Mutating a minibinder against a putative lipoprotein from Segatella baroniae

Target, the putative lipoprotein: MLFKQNIFLLSLFLLATSCGHSHGDGREKVLDGFADAYFNYDFQTAAQFCSPESSKWLRYEASQMTQADVDRLASKGFGAAHSIVDVENLSDSLAQYTLDVNDYYATAALDSVGRVVDHMLFKVSLRRRNNNWEVVLDSPLRPYKPYQNK

Starting minibinder: MKYTVEITKNDDGSRTFSLFDEDGDVVDEETLSAESAELATDSLLHAWAVRLAFKLDMDAEVEVVEV

Co-folded model of the target and the binder:
Amino acid sequence: MLFKQNIFLLSLFLLATSCGHSHGDGREKVLDGFADAYFNYDFQTAAQFCSPESSKWLRYEASQMTQADVDRLASKGFGAAHSIVDVENLSDSLAQYTLDVNDYYATAALDSVGRVVDHMLFKVSLRRRNNNWEVVLDSPLRPYKPYQNK
Amino acid sequence: MKYTVEITKNDDGSRTFSLFDEDGDVVDEETLSAESAELATDSLLHAWAVRLAFKLDMDAEVEVVEV
């Protein structure tokens, strides 16, 4: 099932997107790596995908966790998953994605009590620096509410 | 400021997180229950450990060690 044909098809997609002004899967691999880590409270791994100046916002998020949050996260049966539901290419070096994060544990700081929510939207920005894409945080990530911001 | 968080596994399976300042003095300590400590991923235990320092100093440099 696996392996060589699927890799070849992915390579063809990469080559096809490389032929133009592609924003490529390299950018989305960085986004996916960040999201898989960040929304599952793996801030050490998430930091590897971020600009250096973004790290303070990961530390801030860690500082907001309570004992109850840790107990709930420890007993949570499933990790959070995400899907890309929108992308805005602001320039050749700046993009903003909207992620739908599923089974996300919203901490007490975010939700006053702390609970798992089925869906939560977040906007995540990426910047290209020295030909590499990185996540850029200028504030703590907070839910995006499209009704209020359209 | 530099901090060290030492994680000690207790005989009952709980884990004690001890925050040491630069002088080696304990300035905070919290214990995670055996149930939560067993279920928690390494990344969650790390996040919980570093938050002890970040609650005092968000710009803290933190080393986490398991003893």

Every structure and binding effect described here came from computation rather than experiment.

1. When it came to S36T+S43H, predicted binding got far better than the starting design's. In the binder's first helix, Thr36 kept serine's hydrogen bond to target Asp71 and added packing against it, plausibly through its extra methyl. In the second helix, His43 still touched target Asp42 and also hydrogen-bonded to the target backbone at Asn40. Either mutation could have driven the gain, and both were kept.

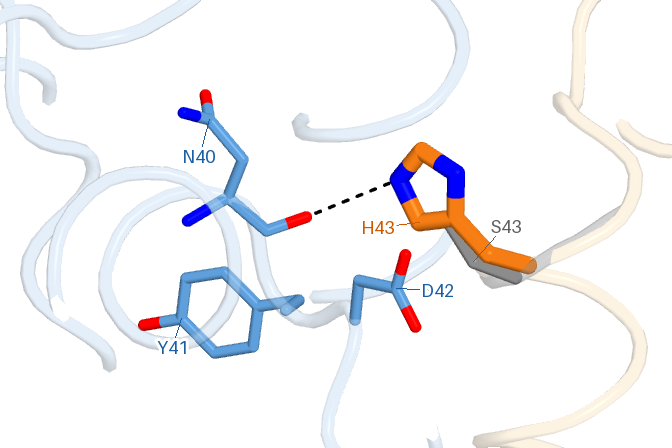
S43H beside target Asn40, Tyr41 and Asp42, with the old side chain gray, the new one orange and target residues blue. Only one of the repeated predictions is pictured each time, with dashes for its possible hydrogen bonds; the text goes by what most predictions agree on, which may be fewer bonds.

2. Benchmarked against the best design so far, F54W+K55T ranked lower for predicted binding. In the second helix, Phe54 had rested on target Arg59, and the larger tryptophan also reached target Phe43, Gln44 and Ala62. However, the short Thr55 only grazed target Ser63, which lysine had lain against, and binder Arg51 lost target Met65. Those losses may have outweighed the broader ring contact. Neither mutation was kept.

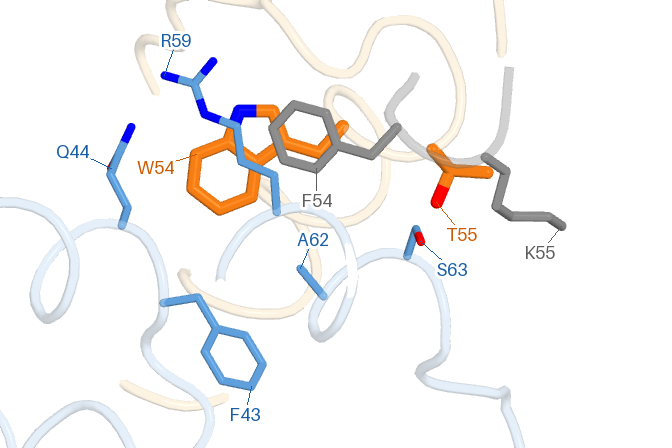
F54W+K55T with target Phe43, Gln44, Arg59, Ala62 and Ser63.

3. The computed outcome for F54D+K55T, relative to the best design so far, was a loss. Asp54 replaced the aromatic ring with a salt bridge to target Arg59, but binder Asp59 lost its own bridge to that arginine, so the charge pair had merely moved. Thr55 made no lasting target contact, and binder Arg51 again left target Met65. The pair was discarded.

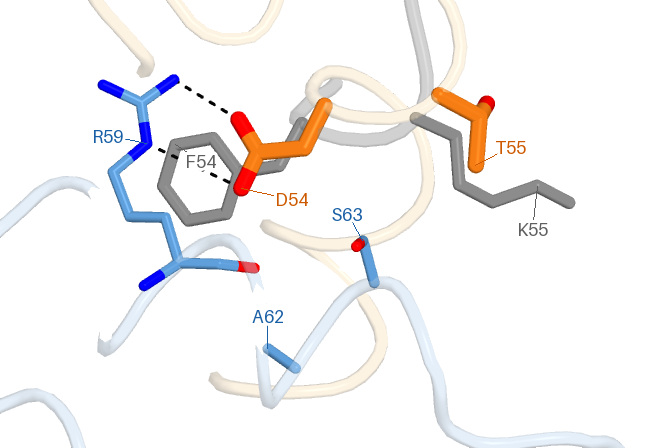
F54D+K55T with target Arg59, Ala62 and Ser63.

4. With W48F+M58L+D59E, the binder was predicted to hold the target more firmly. Phe48, in the second helix, kept tryptophan's contacts with target Gln67 and Val70 but gave up Met65 and Thr66. In the following loop, Leu58 preserved the contacts with target Arg59 and Tyr60, and Glu59 preserved the salt bridge. The smaller ring may have let the binder's third strand settle closer, since Thr31 gained a backbone hydrogen bond to target Gln67 and Leu32 met target Gln67 and Val70. All three mutations were carried forward.

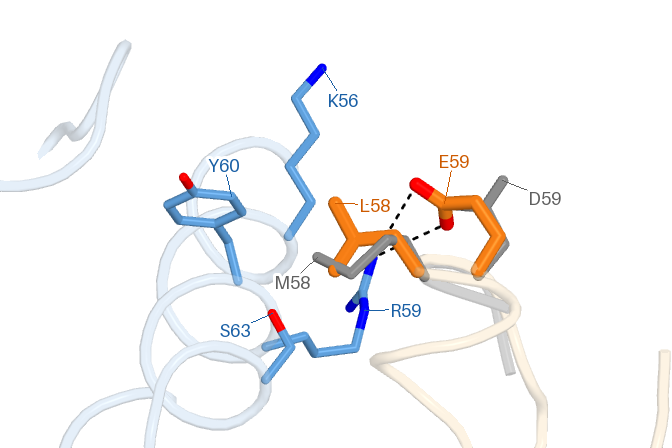
M58L+D59E with target Lys56, Arg59, Tyr60 and Ser63.

5. Introducing L44Y+F48G+L58I gave much looser predicted binding, and the binder could not be placed reliably. Leu44, in the second helix, had covered target Val70, Leu73 and Ala74, with Phe48 sharing Val70. Tyrosine may have crowded that greasy patch, while glycine removed a ring and tends to destabilize helices. The part played by Ile58 was unknown, and the variant was dropped.

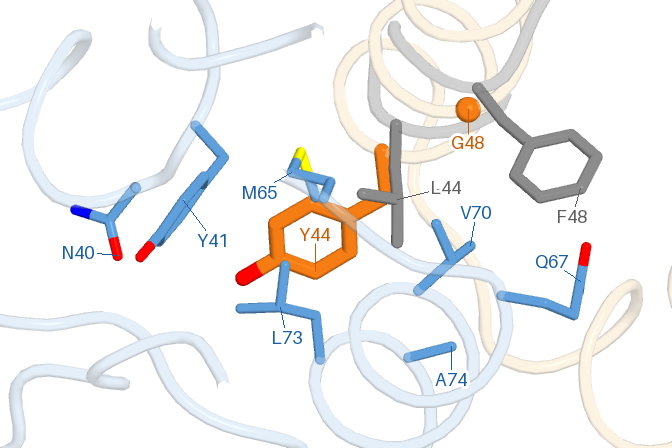
L44Y+F48G with target Tyr41, Met65, Gln67, Val70, Leu73 and Ala74.

6. As for K55R+L58Q, modelled binding got worse than in the best design so far. Arg55 touched target Ser63 as lysine had. Gln58 gained a hydrogen bond to the target backbone at Lys56 and stayed against Tyr60, but its side chain stopped packing with Arg59. The new polar bond perhaps failed to repay the lost nonpolar contact. Neither mutation was retained.

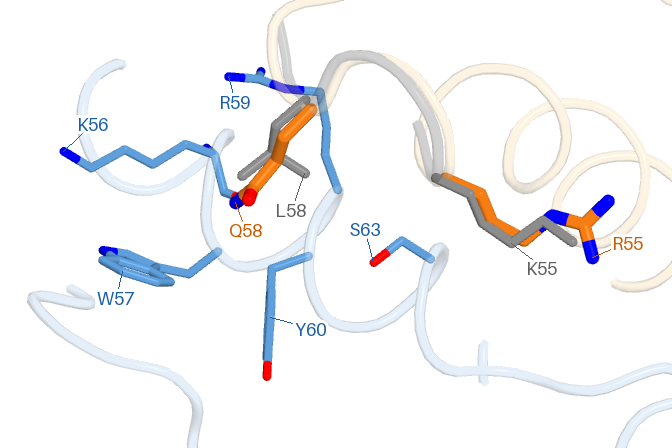
K55R+L58Q with target Lys56, Arg59, Tyr60 and Ser63.

7. Compared with the best design so far, F54W+L58D ranked far lower for predicted binding. Trp54 added target Ala62, though binder Arg51 lost it. Asp58 kept the backbone hydrogen bond to target Arg59 but none of leucine's packing with Arg59 and Tyr60, and binder Glu59 lost its salt bridge. A short, charged side chain seemed poorly suited to covering that surface, and the variant was set aside.

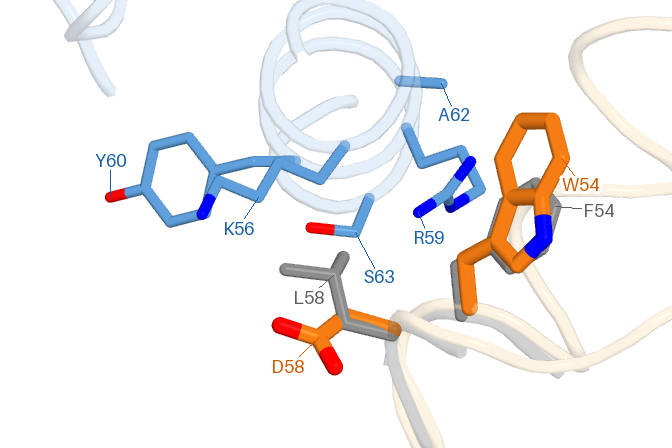
F54W+L58D with target Arg59, Tyr60 and Ala62.

8. The predicted result for H46N+K55S was a loss against the best design so far. In the second helix, His46 had leaned on target Gln44, whereas Asn46 offered a hydrogen bond instead. Ser55 hardly reached target Ser63, and binder Arg51 lost target Ala62. Both replacements were smaller, so reduced surface coverage was a plausible cause. Neither was kept.

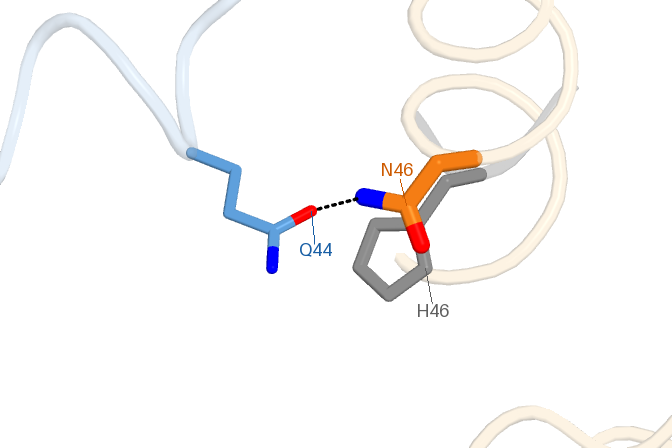
H46N beside target Gln44.

9. With H43R+H46L, the binder was expected to hold the target far less firmly. Arg43 added a salt bridge to target Asp42, and Leu46 still lay against target Gln44, so the contacts did not explain the drop. Leucine cannot hydrogen-bond through its side chain and exposed salt bridges often contribute little, but neither mutation was tested alone. Both were dropped.

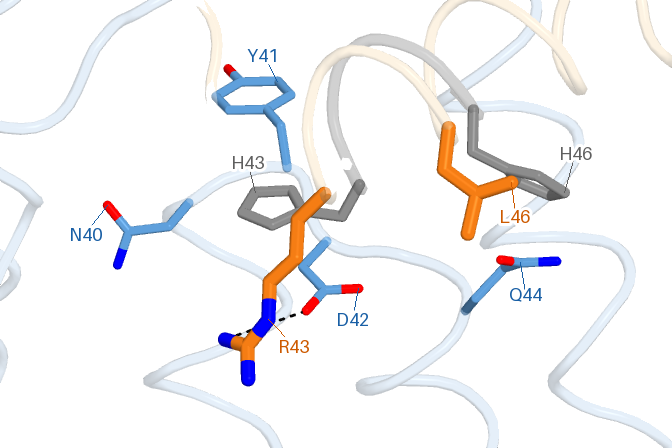
H43R+H46L with target Asn40, Tyr41, Asp42 and Gln44.

10. Introducing L39V+H46K led to much looser binding in the prediction. Leu39, in the first helix, had spanned target Ala74 and Ser75, but the shorter valine reached only Ala74. Lys46 scarcely met target Gln44, and binder Arg51 lost target Ala62. Thinner contact at separate sites probably added up, and the best design so far stood.

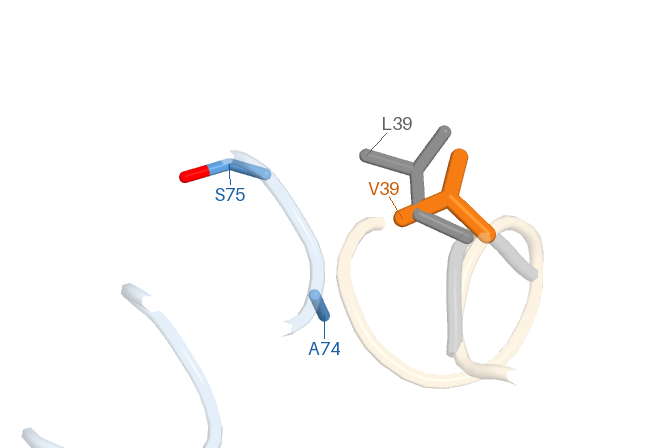
L39V with target Ala74 and Ser75.

11. When it came to L32V+L39E, predicted binding got worse. On the third strand, Val32 only brushed target Gln67, where leucine had reached both Gln67 and Val70. Glu39 kept target Ala74 but lost Ser75, and binder Thr36 no longer nestled against target Asp71. A carboxylate was likely a poor partner for alanine's methyl group. The pair was not kept.

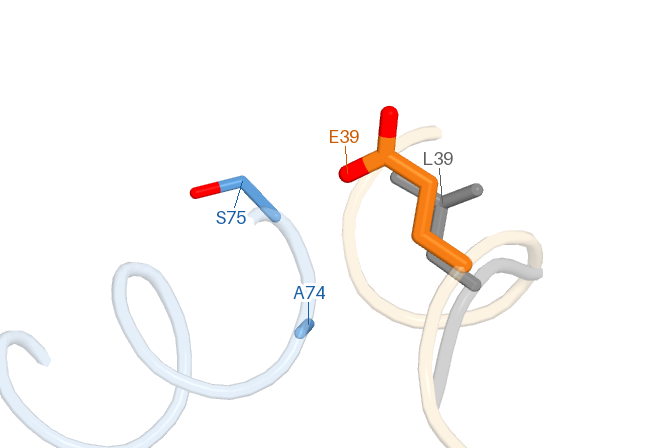
L39E with target Ala74 and Ser75.

12. Benchmarked against the best design so far, E30P+H46R ranked about equally for computed binding. Position 30, on the third strand, only skimmed target Gln67 as either residue. Arg46 both lay against target Gln44 and hydrogen-bonded to it, a combination that Asn, Leu and Lys had not achieved, though binder Arg51 lost target Ala62. Arginine appeared tolerable, but neither mutation was adopted.

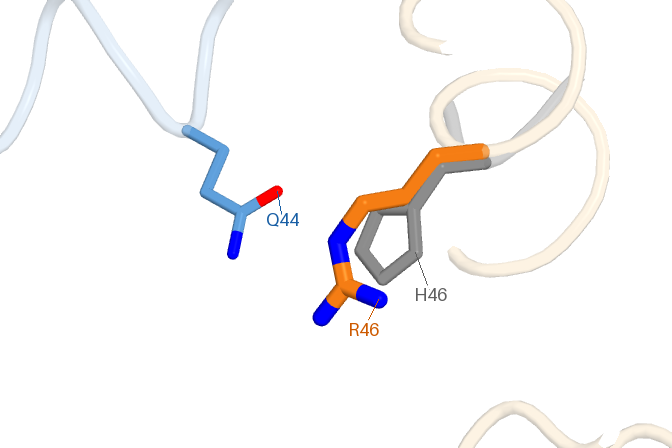
H46R beside target Gln44.

13. The predicted outcome for H43S+A47I, compared with the best design so far, was a gain. Ala47, in the second helix, had hardly reached target Tyr41 and Phe43. Isoleucine pressed against both, plus Ala62 and Met65, apparently filling a vacant hydrophobic pocket. Position 43 returned to serine and still touched target Asp42, while binder Leu32 lost target Gln67 and Val70. Ile47 was the likelier source of the gain, though it was not isolated. Both mutations were carried forward.

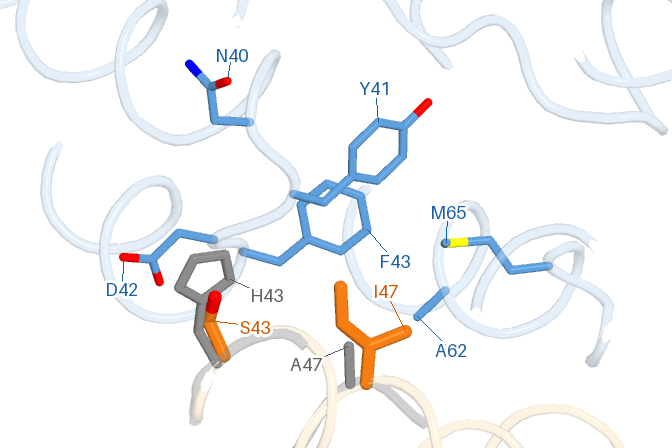
H43S+A47I with target Tyr41, Asp42, Phe43, Ala62 and Met65.

14. With F54W+K55Y, the modelled binder held the target about as firmly as the best design so far. Trp54 added target Ala62, but binder Ile47 lost it, Arg51 lost target Met65, and Tyr55 only grazed target Ser63. The bigger ring seemed to redistribute contact, and the tie suggested that neither Phe54 nor Lys55 was indispensable. The mutations were not adopted.

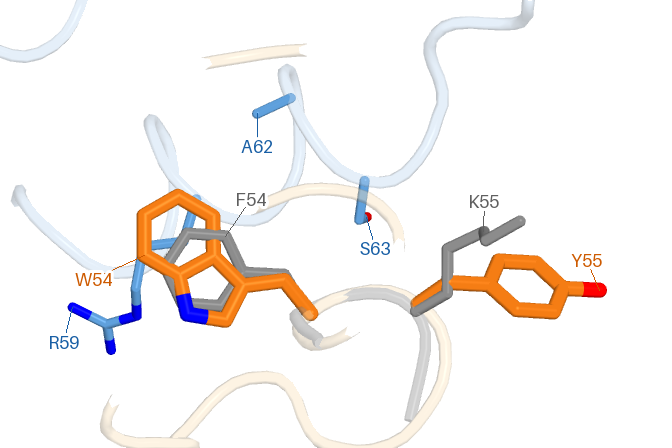
F54W+K55Y with target Arg59, Ala62 and Ser63.

15. Introducing S43A+L44Q+F48I gave looser predicted binding. Ala43 and Ile48 kept their predecessors' partners, but polar Gln44 on the binder retained only target Leu73, losing Val70 and Ala74. Binder Ile47 and Arg51 also lost target Ala62 and Met65, respectively. New contacts, including a hydrogen bond from binder Glu30 to target Gln67, apparently could not make up for the uncovered hydrophobic surface. The variant was dropped.

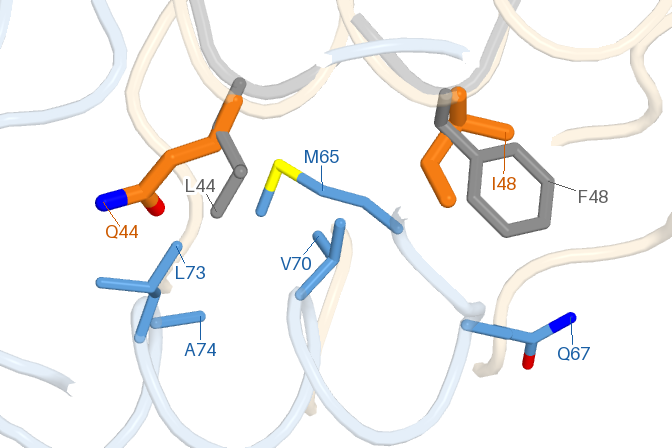
L44Q+F48I with target Met65, Gln67, Val70, Leu73 and Ala74.

16. As for S43L+F48D, predicted binding got far worse, with no trustworthy arrangement of the complex. Aspartate would have put a charge where Phe48 had covered target Val70, and leucine a greasy group beside target Asp42. Either could have been responsible, although the earlier glycine variant had also lacked a hydrophobic residue at 48. Neither mutation was kept.

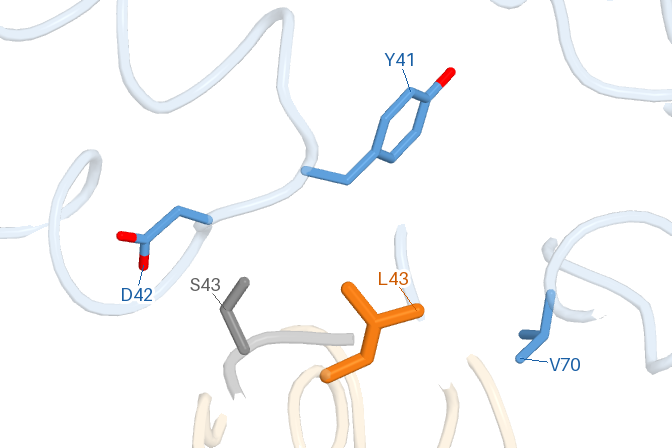
S43L, with the variant laid onto the earlier design's pose, near target Tyr41, Asp42 and Val70.

Variant 13 was the best overall, with a confidently modelled interface and far better predicted binding than the start. It carried S36T+A47I+W48F+M58L+D59E.

Final sequence: MKYTVEITKNDDGSRTFSLFDEDGDVVDEETLSAETAELATDSLLHIFAVRLAFKLDLEAEVEVVEV

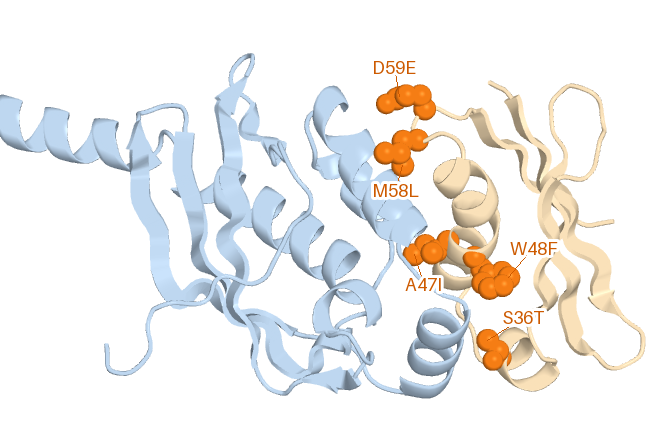
The whole final complex, with the target pale blue, the binder pale orange and side chains that differ from the start as orange spheres.

Since mutations always came in groups, single-position preferences remained inferences. The predictions favored a hydrophobic center on the binder's second helix: Leu44 over target Val70, Leu73 and Ala74, Ile47 among target Tyr41, Phe43, Ala62 and Met65, and Phe48 against target Gln67 and Val70. On either side, they favored leucine's reach, with Leu39 on target Ala74 and Ser75 and Leu58 on target Arg59 and Tyr60.

Around that center, the favored binder residues were Thr36 bonding to target Asp71, serine or histidine at 43 beside target Asp42, histidine or perhaps arginine at 46 for target Gln44, and an aromatic at 54 plus an acid at 59 for target Arg59. Binder Arg51 and Lys55 lay along target Met65 and Ser63. The predictions argued against shortening Leu39 or Lys55, putting polar or charged residues at 39, 44, 48 or 58, and trading nonpolar packing for an extra hydrogen bond or salt bridge.